# Designing a nanobody against a HAD-like domain protein

The target is a HAD-like domain protein: MKIIFLDIDGVLNNAMDIDEHQDVMLNGEYYGFYSPRCVDRLNSLTEKTGASIVLGSVWRSGLTIDEINELFTNMGINAKCIGKTDELHQRWAFRGNEIHKWMIDNKELIGSYYDFRSYVILDDDTDMLMWHNNNYVNCDPEIGMTDRTVSKAQAILNHAPCHDAGQEFI

The starting nanobody, numbered sequentially along its chain: DVQLVESGGGVVQPGGSLRLSCVASGYESSITDAGWYRQAPGKEREKVAHINRKGIAYYADSAKGRFTISRDESKNTVYLQMNSLRPEDTAAYYCRARVSDRPAYYWGQGTLVTVSS

Here is the predicted structure of the unmutated complex.
């Protein structure tokens, strides 16, 4: 199983493409906006890898998984959302802690979190746990998800060398 | 419930400045991310600026270098500082924001900006 832990703000929307952003509706209400170019890159990644999505964005708040998949359809995201991370509070409110908790809670799906390496984190936030560093692709919120992001993420999901010199996974 | 109230619009000469404010009020109404849109007569509504939950600002090409979006958490307010105003900036300006743990955006009622000599 291959998993993308996905943020939306700064990944599927960006400062560069603000004039070309598309609005998205859910249940007849305006919900947010996205860059069609960034969504196309996510779809390229998921088509090449077969990865499923776990949503960690503020966009997940108050939504069921079915509603998130409806939102994805309305944004043109082809991959399936299979879960969302919990929203932690106080000293635990780091993206890396939220991802780590999801992995612990879902061991029936992924096995031990120590052994599960077929995942990538796509996020513009830098608050990851140290042992996630090999599975993290930091997005620049100015540009969002790029073709280099796709190459790095694909290499991580497939355990293959990255041949592109874009943003480096640290 | 949650309300966004815009202010600061008005009539100004070309080259002038205005500061728009958008105040959120209501139960659990802390702004997390916000933006400004505008609509001129006979035109489609367009994005002008956005500030995300991390405080990173995004600008349309028409606004870059002239407009500044900012957020004051202590006042639960988002600002748009508009400098070097041009007649083509004449529009109704709308605030849009998410608040607290709520995923959907709320809209303000709009404030009119007129740039004319």
């Amino acid at each position: 199983m291959k998993i993308i832990f996905l943020d939306i703000d700064g990944v599927l929307n960006n400062a560069m493409d603000i004039d070309e952003h598309q609005d998205v509706m859910l249940n007849g209400e305006y919900y947010g906006f996205y860059s069609p170019r960034c969504v196309d890159r996510l779809n390229s990644l998921t088509e090449k890898t077969g990865a499923s999505i776990v949503l960690g964005s503020v966009w997940r708040s108050g939504l069921t998984i079915d509603e998130i998949n409806e939102l994805f359809t309305n944004m043109g995201i082809n991959a399936k959302c299979i879960g969302k991370t919990d929203e932690l509070h106080q000293r635990w409110a780091f993206r890396g802690n939220e991802i780590h908790k999801w992995m612990i809670d879902n061991k029936e799906l992924i096995g031990s979190y120590y052994d599960f390496r077929s995942y990538v984190i796509l996020d513009d936030d830098t608050d990851m746990l140290m042992w996630h560093n090999n599975n993290y692709v930091n997005c620049d919120p100015e540009i969002g998800m790029t073709d280099r992001t796709v190459s790095k993420a694909q290499a991580i999901l497939n355990h293959a060398p990255c041949h592109d010199a874009g943003q480096e996974f640290i | 419930d949650v309300q966004l109230v815009e202010s600061g619009g008005g009539v100004v000469q070309p080259g002038g400045s205005l500061r728009l404010s958008c105040v959120a009020s209501g139960y659990e109404s802390s702004i997390t991310d916000a933006g400004w849109y505008r609509q001129a007569p006979g035109k489609e509504r367009e994005k002008v600026a956005h500030i995300n939950r991390k405080g990173i600002a995004y600008y349309a090409d028409s606004a870059k270098g002239r407009f500044t979006i900012s957020r004051d958490e202590s006042k639960n307010t988002v600002y748009l500082q508009m400098n070097s105003l041009r007649p083509e900036d004449t529009a109704a300006y709308y605030c849009r924001a998410r608040v607290s743990d709520r995923p959907a955006y709320y809209w303000g009622q709009g404030t009119l900006v007129t740039v004319s000599s």

All structures and binding effects here are computed, and only experiments could confirm them.

## 1. Mutant P103W

The starting design is the first incumbent, or best design so far. Its CDR3 residue Pro103 rests against the target's Tyr31 and Ser61. With P103W, computed binding goes down. The mutant cannot be placed reliably on the target, perhaps because the indole ring needs more room than this spot offers.

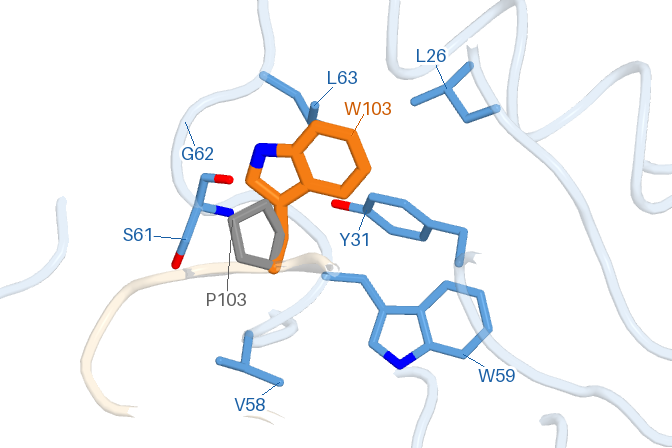
P103W laid onto the earlier pose near target Tyr31, Trp59 and Ser61, with the old side chain gray, the new one orange and target residues blue. These views use one predicted model apiece and draw its polar contacts as dashes; a bond that most other predictions lack is treated as absent in the text.

## 2. Mutant R53Q

Arg53 in CDR2 sits near another positive charge, the target's Arg95. The replacement R53Q is predicted to be harmless but brings no gain, so the incumbent stays. Gln53 only grazes target Asp9 and Val58, while binder Lys54 and Arg96 gain salt bridges to target Asp7 and Asp23. Any repulsion between the arginines apparently costs little.

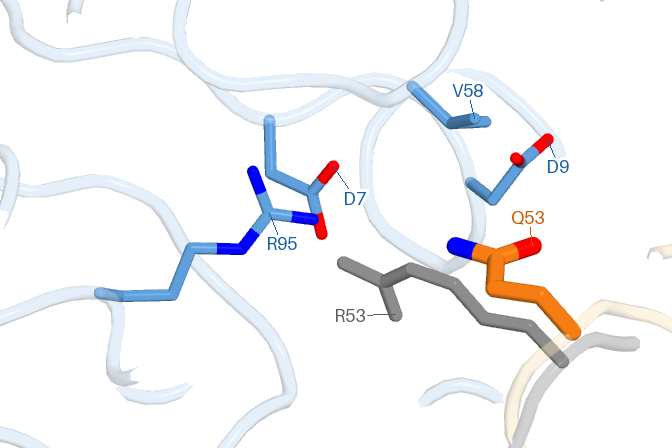
R53Q with target Asp7, Asp9, Val58 and Arg95.

## 3. Mutant P103T

P103T puts a small polar residue where the binder's proline meets target Tyr31 and Ser61. It ranks worse, and its binding mode is uncertain. Threonine branches close to the backbone, which may be awkward in a confined space.

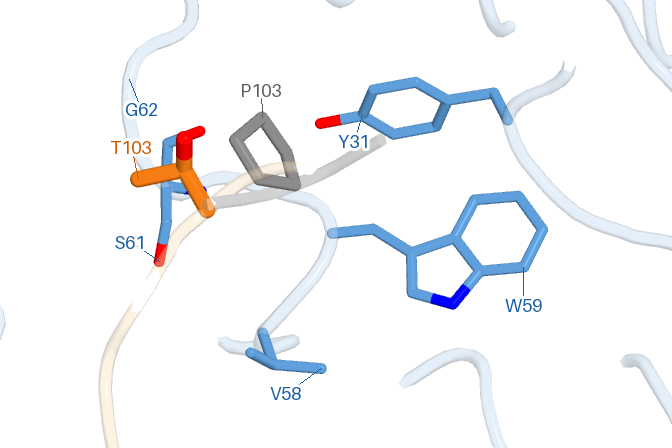
P103T beside target Tyr31, Trp59 and Ser61.

## 4. Mutant A104D

Ala104 in CDR3 lies against the target's Tyr31. Changing it to aspartate is predicted to be harmful. No dependable complex emerges, but a carboxylate would plausibly be ill suited to a site beside an aromatic ring and the target's acidic Glu29.

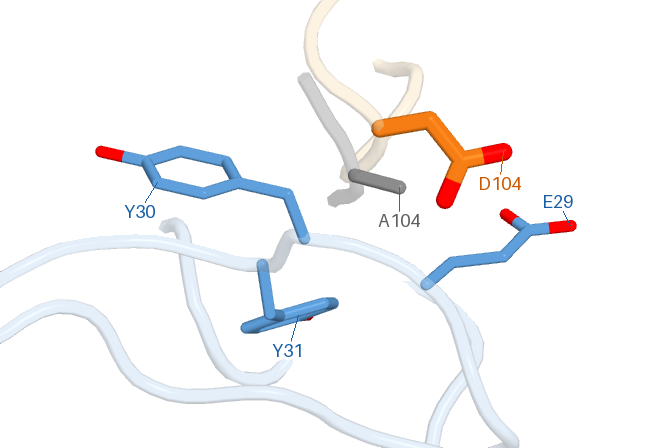
A104D with target Glu29, Tyr30 and Tyr31.

## 5. Mutant H50V

His50 in CDR2 contacts the ring of target Phe33. H50V lowers computed binding and leaves the docking in doubt. Valine is more hydrophobic, but it may be too short to replace a flat ring here.

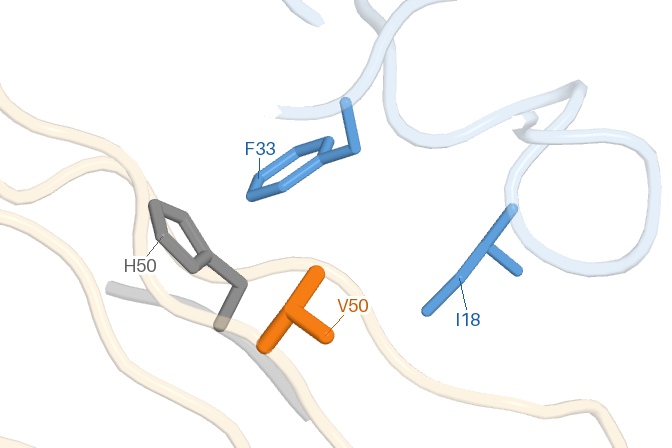
H50V near target Ile18 and Phe33.

## 6. Mutant R98G

Arg98 in CDR3 forms a salt bridge with target Asp9 and leans on Trp59. R98G, which removes the side chain, ranks far worse, with no trustworthy placement. Glycine can make neither interaction and may also loosen the loop.

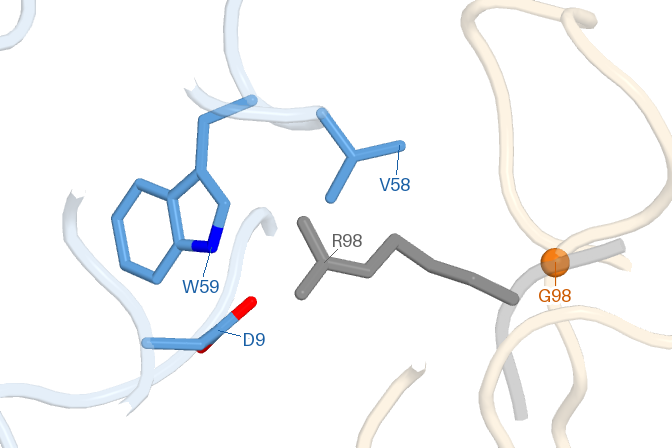
R98G with target Asp9, Val58 and Trp59.

## 7. Mutant Y105N

Tyr105 in CDR3 covers the target strand at Tyr30, Tyr31 and Gly32. Y105N leaves computed binding about level, and the incumbent is retained. Asn105 hydrogen-bonds to the backbone of Tyr31, perhaps offsetting the lost ring. Binder Arg98 gains contact with Tyr31 and Pro103 with Gly62, while the salt bridges from Arg98 to target Asp9 and from Lys54 to target Asp125 disappear. Neither bridge seems essential.

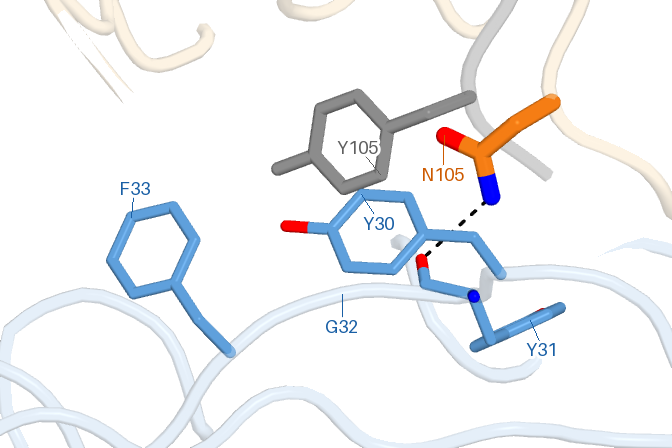
Y105N along target Tyr30, Tyr31, Gly32 and Phe33.

## 8. Mutant P103Q

P103Q exchanges the CDR3 proline next to target Tyr31 and Ser61 for a flexible amide. This mutant ranks worse and has no well-defined pose. Flexibility may not make up for glutamine's extra length.

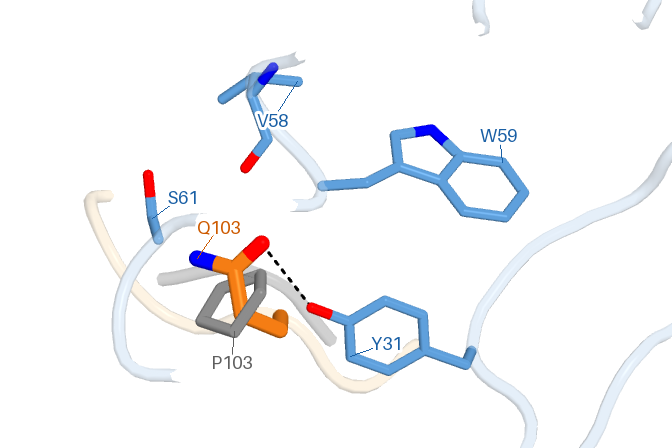
P103Q near target Tyr31, Trp59 and Ser61.

## 9. Mutant Y59F

The binder's Tyr59, in CDR2, only brushes target Ala15 and Ile18. Removing its hydroxyl with Y59F is predicted to be neutral, so the replacement is not kept. Phe59 still skims Ile18, and the hydroxyl appears to contribute little.

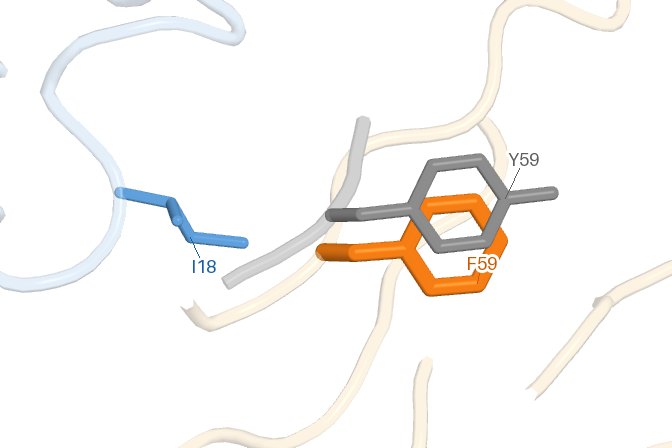
Y59F with target Ile18.

## 10. Mutant Y59N

Y59N removes the whole ring from the same light contact with target Ala15 and Ile18. The mutant ranks alongside the incumbent, which stays. Asn59 remains marginally in touch with Ile18, and target Asp23 switches its salt bridge from binder Lys47 to Arg96. Tolerance of both phenylalanine and asparagine suggests a peripheral position.

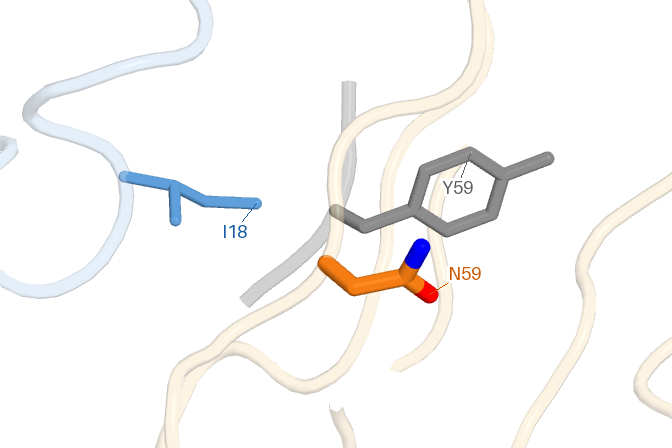
Y59N with target Ile18.

## 11. Mutant R98N

R98N puts a short, neutral side chain in place of the CDR3 arginine that reaches target Asp9 and Trp59. Computed binding goes down sharply, and the pose is unreliable. Since Y105N loses the Asp9 salt bridge without penalty, what asparagine and glycine both lack may chiefly be arginine's long reach across Trp59.

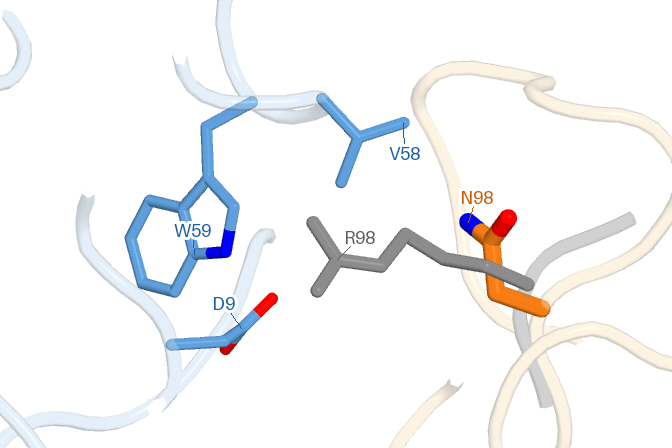
R98N near target Asp9, Val58 and Trp59.

## 12. Mutant Y58W

Tyr58 in CDR2 nestles against target Asn14 and Ala15. Y58W is predicted to be harmful, and the model settles on no convincing complex. The wider ring may fit this target loop poorly, and it lacks the hydroxyl that tyrosine offers for hydrogen bonding.

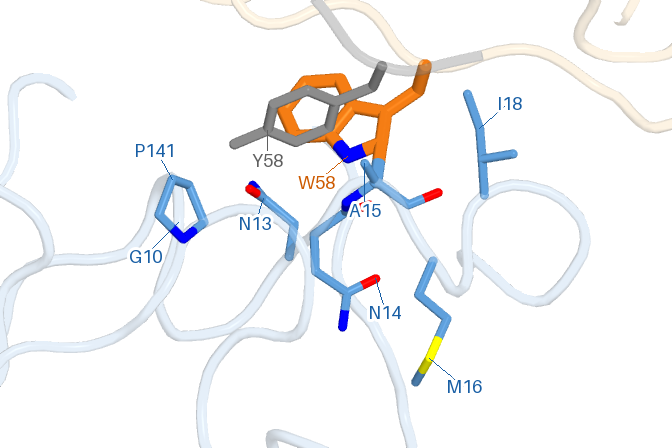
Y58W beside target Asn13, Asn14, Ala15 and Ile18.

## 13. Mutant P103E

P103E brings a negative charge to the binder's contact with target Tyr31 and Ser61. It ranks worse, again without a clear binding mode. Neutral glutamine fares similarly, so shape is a likelier shared cause than charge.

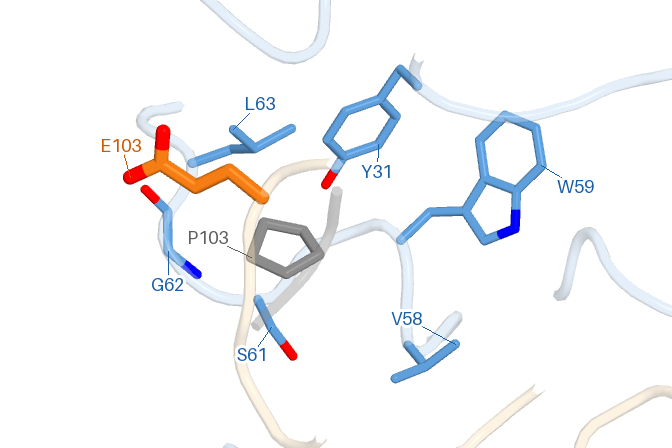
P103E with target Tyr31, Trp59, Ser61 and Leu63.

## 14. Mutant I56V, R96Y, Y105M

In CDR2, Ile56 touches target Pro141. In CDR3, Arg96 hydrogen-bonds to target Tyr30 and lies against it and Phe33, while Tyr105 spans target Tyr30 to Gly32. With I56V, R96Y and Y105M together, computed binding goes up greatly, and this mutant becomes the incumbent.

Val56 keeps the Pro141 contact. Tyr96 and Met105 both lie against Tyr30, and Met105 also makes a backbone-to-backbone hydrogen bond with it. The binder's framework Tyr37 now presses on Tyr30 and hydrogen-bonds to target Asp23. Binder Tyr58 gains a hydrogen bond to target Asn13, and Arg98 loses its bridge to Asp9. A snugger, less charged enclosure of Tyr30 could explain the gain, but no single replacement can be credited.

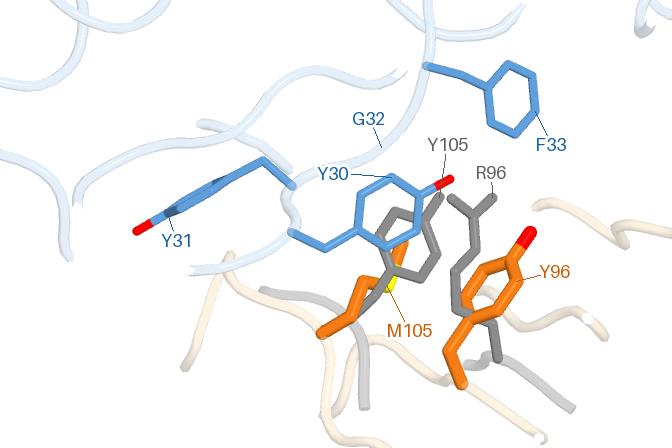
R96Y and Y105M with target Tyr30, Tyr31, Gly32 and Phe33.

## 15. Mutant A57L

Ala57 in the new incumbent's CDR2 makes only glancing contact with target Ala15. A57L is predicted to be helpful and is carried forward. Leu57 hardly touches Ala15 either, so the contacts do not explain the improvement.

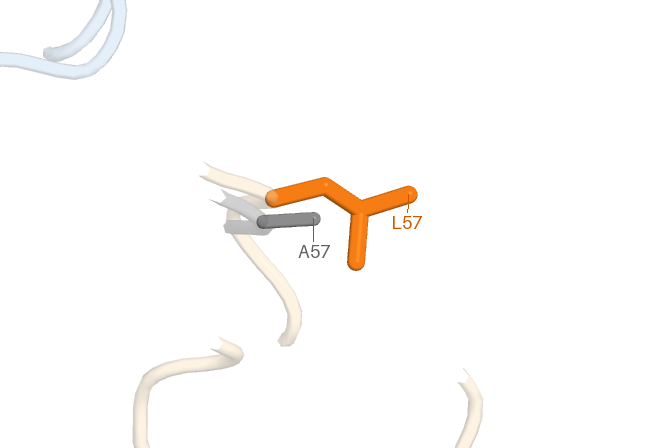
A57L, with no target residue close enough to be drawn.

## 16. Mutant P103A

In the current incumbent, Pro103 contacts target Tyr31, Trp59 and Ser61. The P103A mutant ranks better and takes over. Ala103 keeps those contacts, adds target Leu63 and forms a backbone-to-backbone hydrogen bond with Ser61.

Unlike proline, alanine has a backbone NH to donate. Tryptophan, threonine, glutamine and glutamate have one too, so alanine's small size probably lets the loop approach closely enough to benefit. Those replacements were tested in the starting design, however, which makes the comparison imperfect.

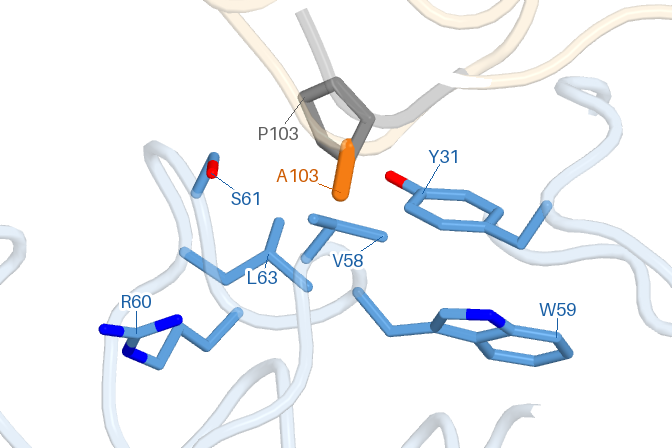
P103A among target Tyr31, Trp59, Ser61 and Leu63.

## The final design and what the target favors

The best design carries I56V, A57L, R96Y, P103A and Y105M. It ranks far better than the start, and its interface is predicted with confidence.

Its sequence is: DVQLVESGGGVVQPGGSLRLSCVASGYESSITDAGWYRQAPGKEREKVAHINRKGVLYYADSAKGRFTISRDESKNTVYLQMNSLRPEDTAAYYCYARVSDRAAMYWGQGTLVTVSS

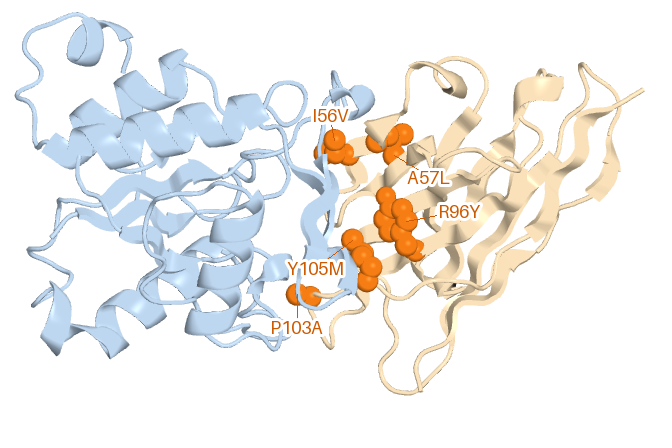
The final complex, with the target pale blue, the binder pale orange and the side chains that differ from the start as orange spheres.

The predictions favor close cover of the target's aromatic residues. Tyr30 is surrounded by binder Tyr37, Tyr96, Met105 and Trp107, though the individual value of each is untested. Binder His50 suits target Phe33, and Tyr58 suits the loop from Asn13 to Ala15. Arginine at binder position 98 has the largest demonstrated predicted effect, probably through its reach to target Trp59. Alanine is preferred at 103, against target Tyr31 and Ser61, and fares better than aspartate at 104. Leucine is favored at 57 for reasons that remain unclear.

Binder Lys47, Lys54 and Arg102 pair with acidic target residues in the final model, but none was varied. Binder positions 53 and 59 tolerate the changes tried. The predictions argue against shortening Arg98 or His50, enlarging Tyr58, placing an acid at 104, and putting bulky, long or branched side chains at 103.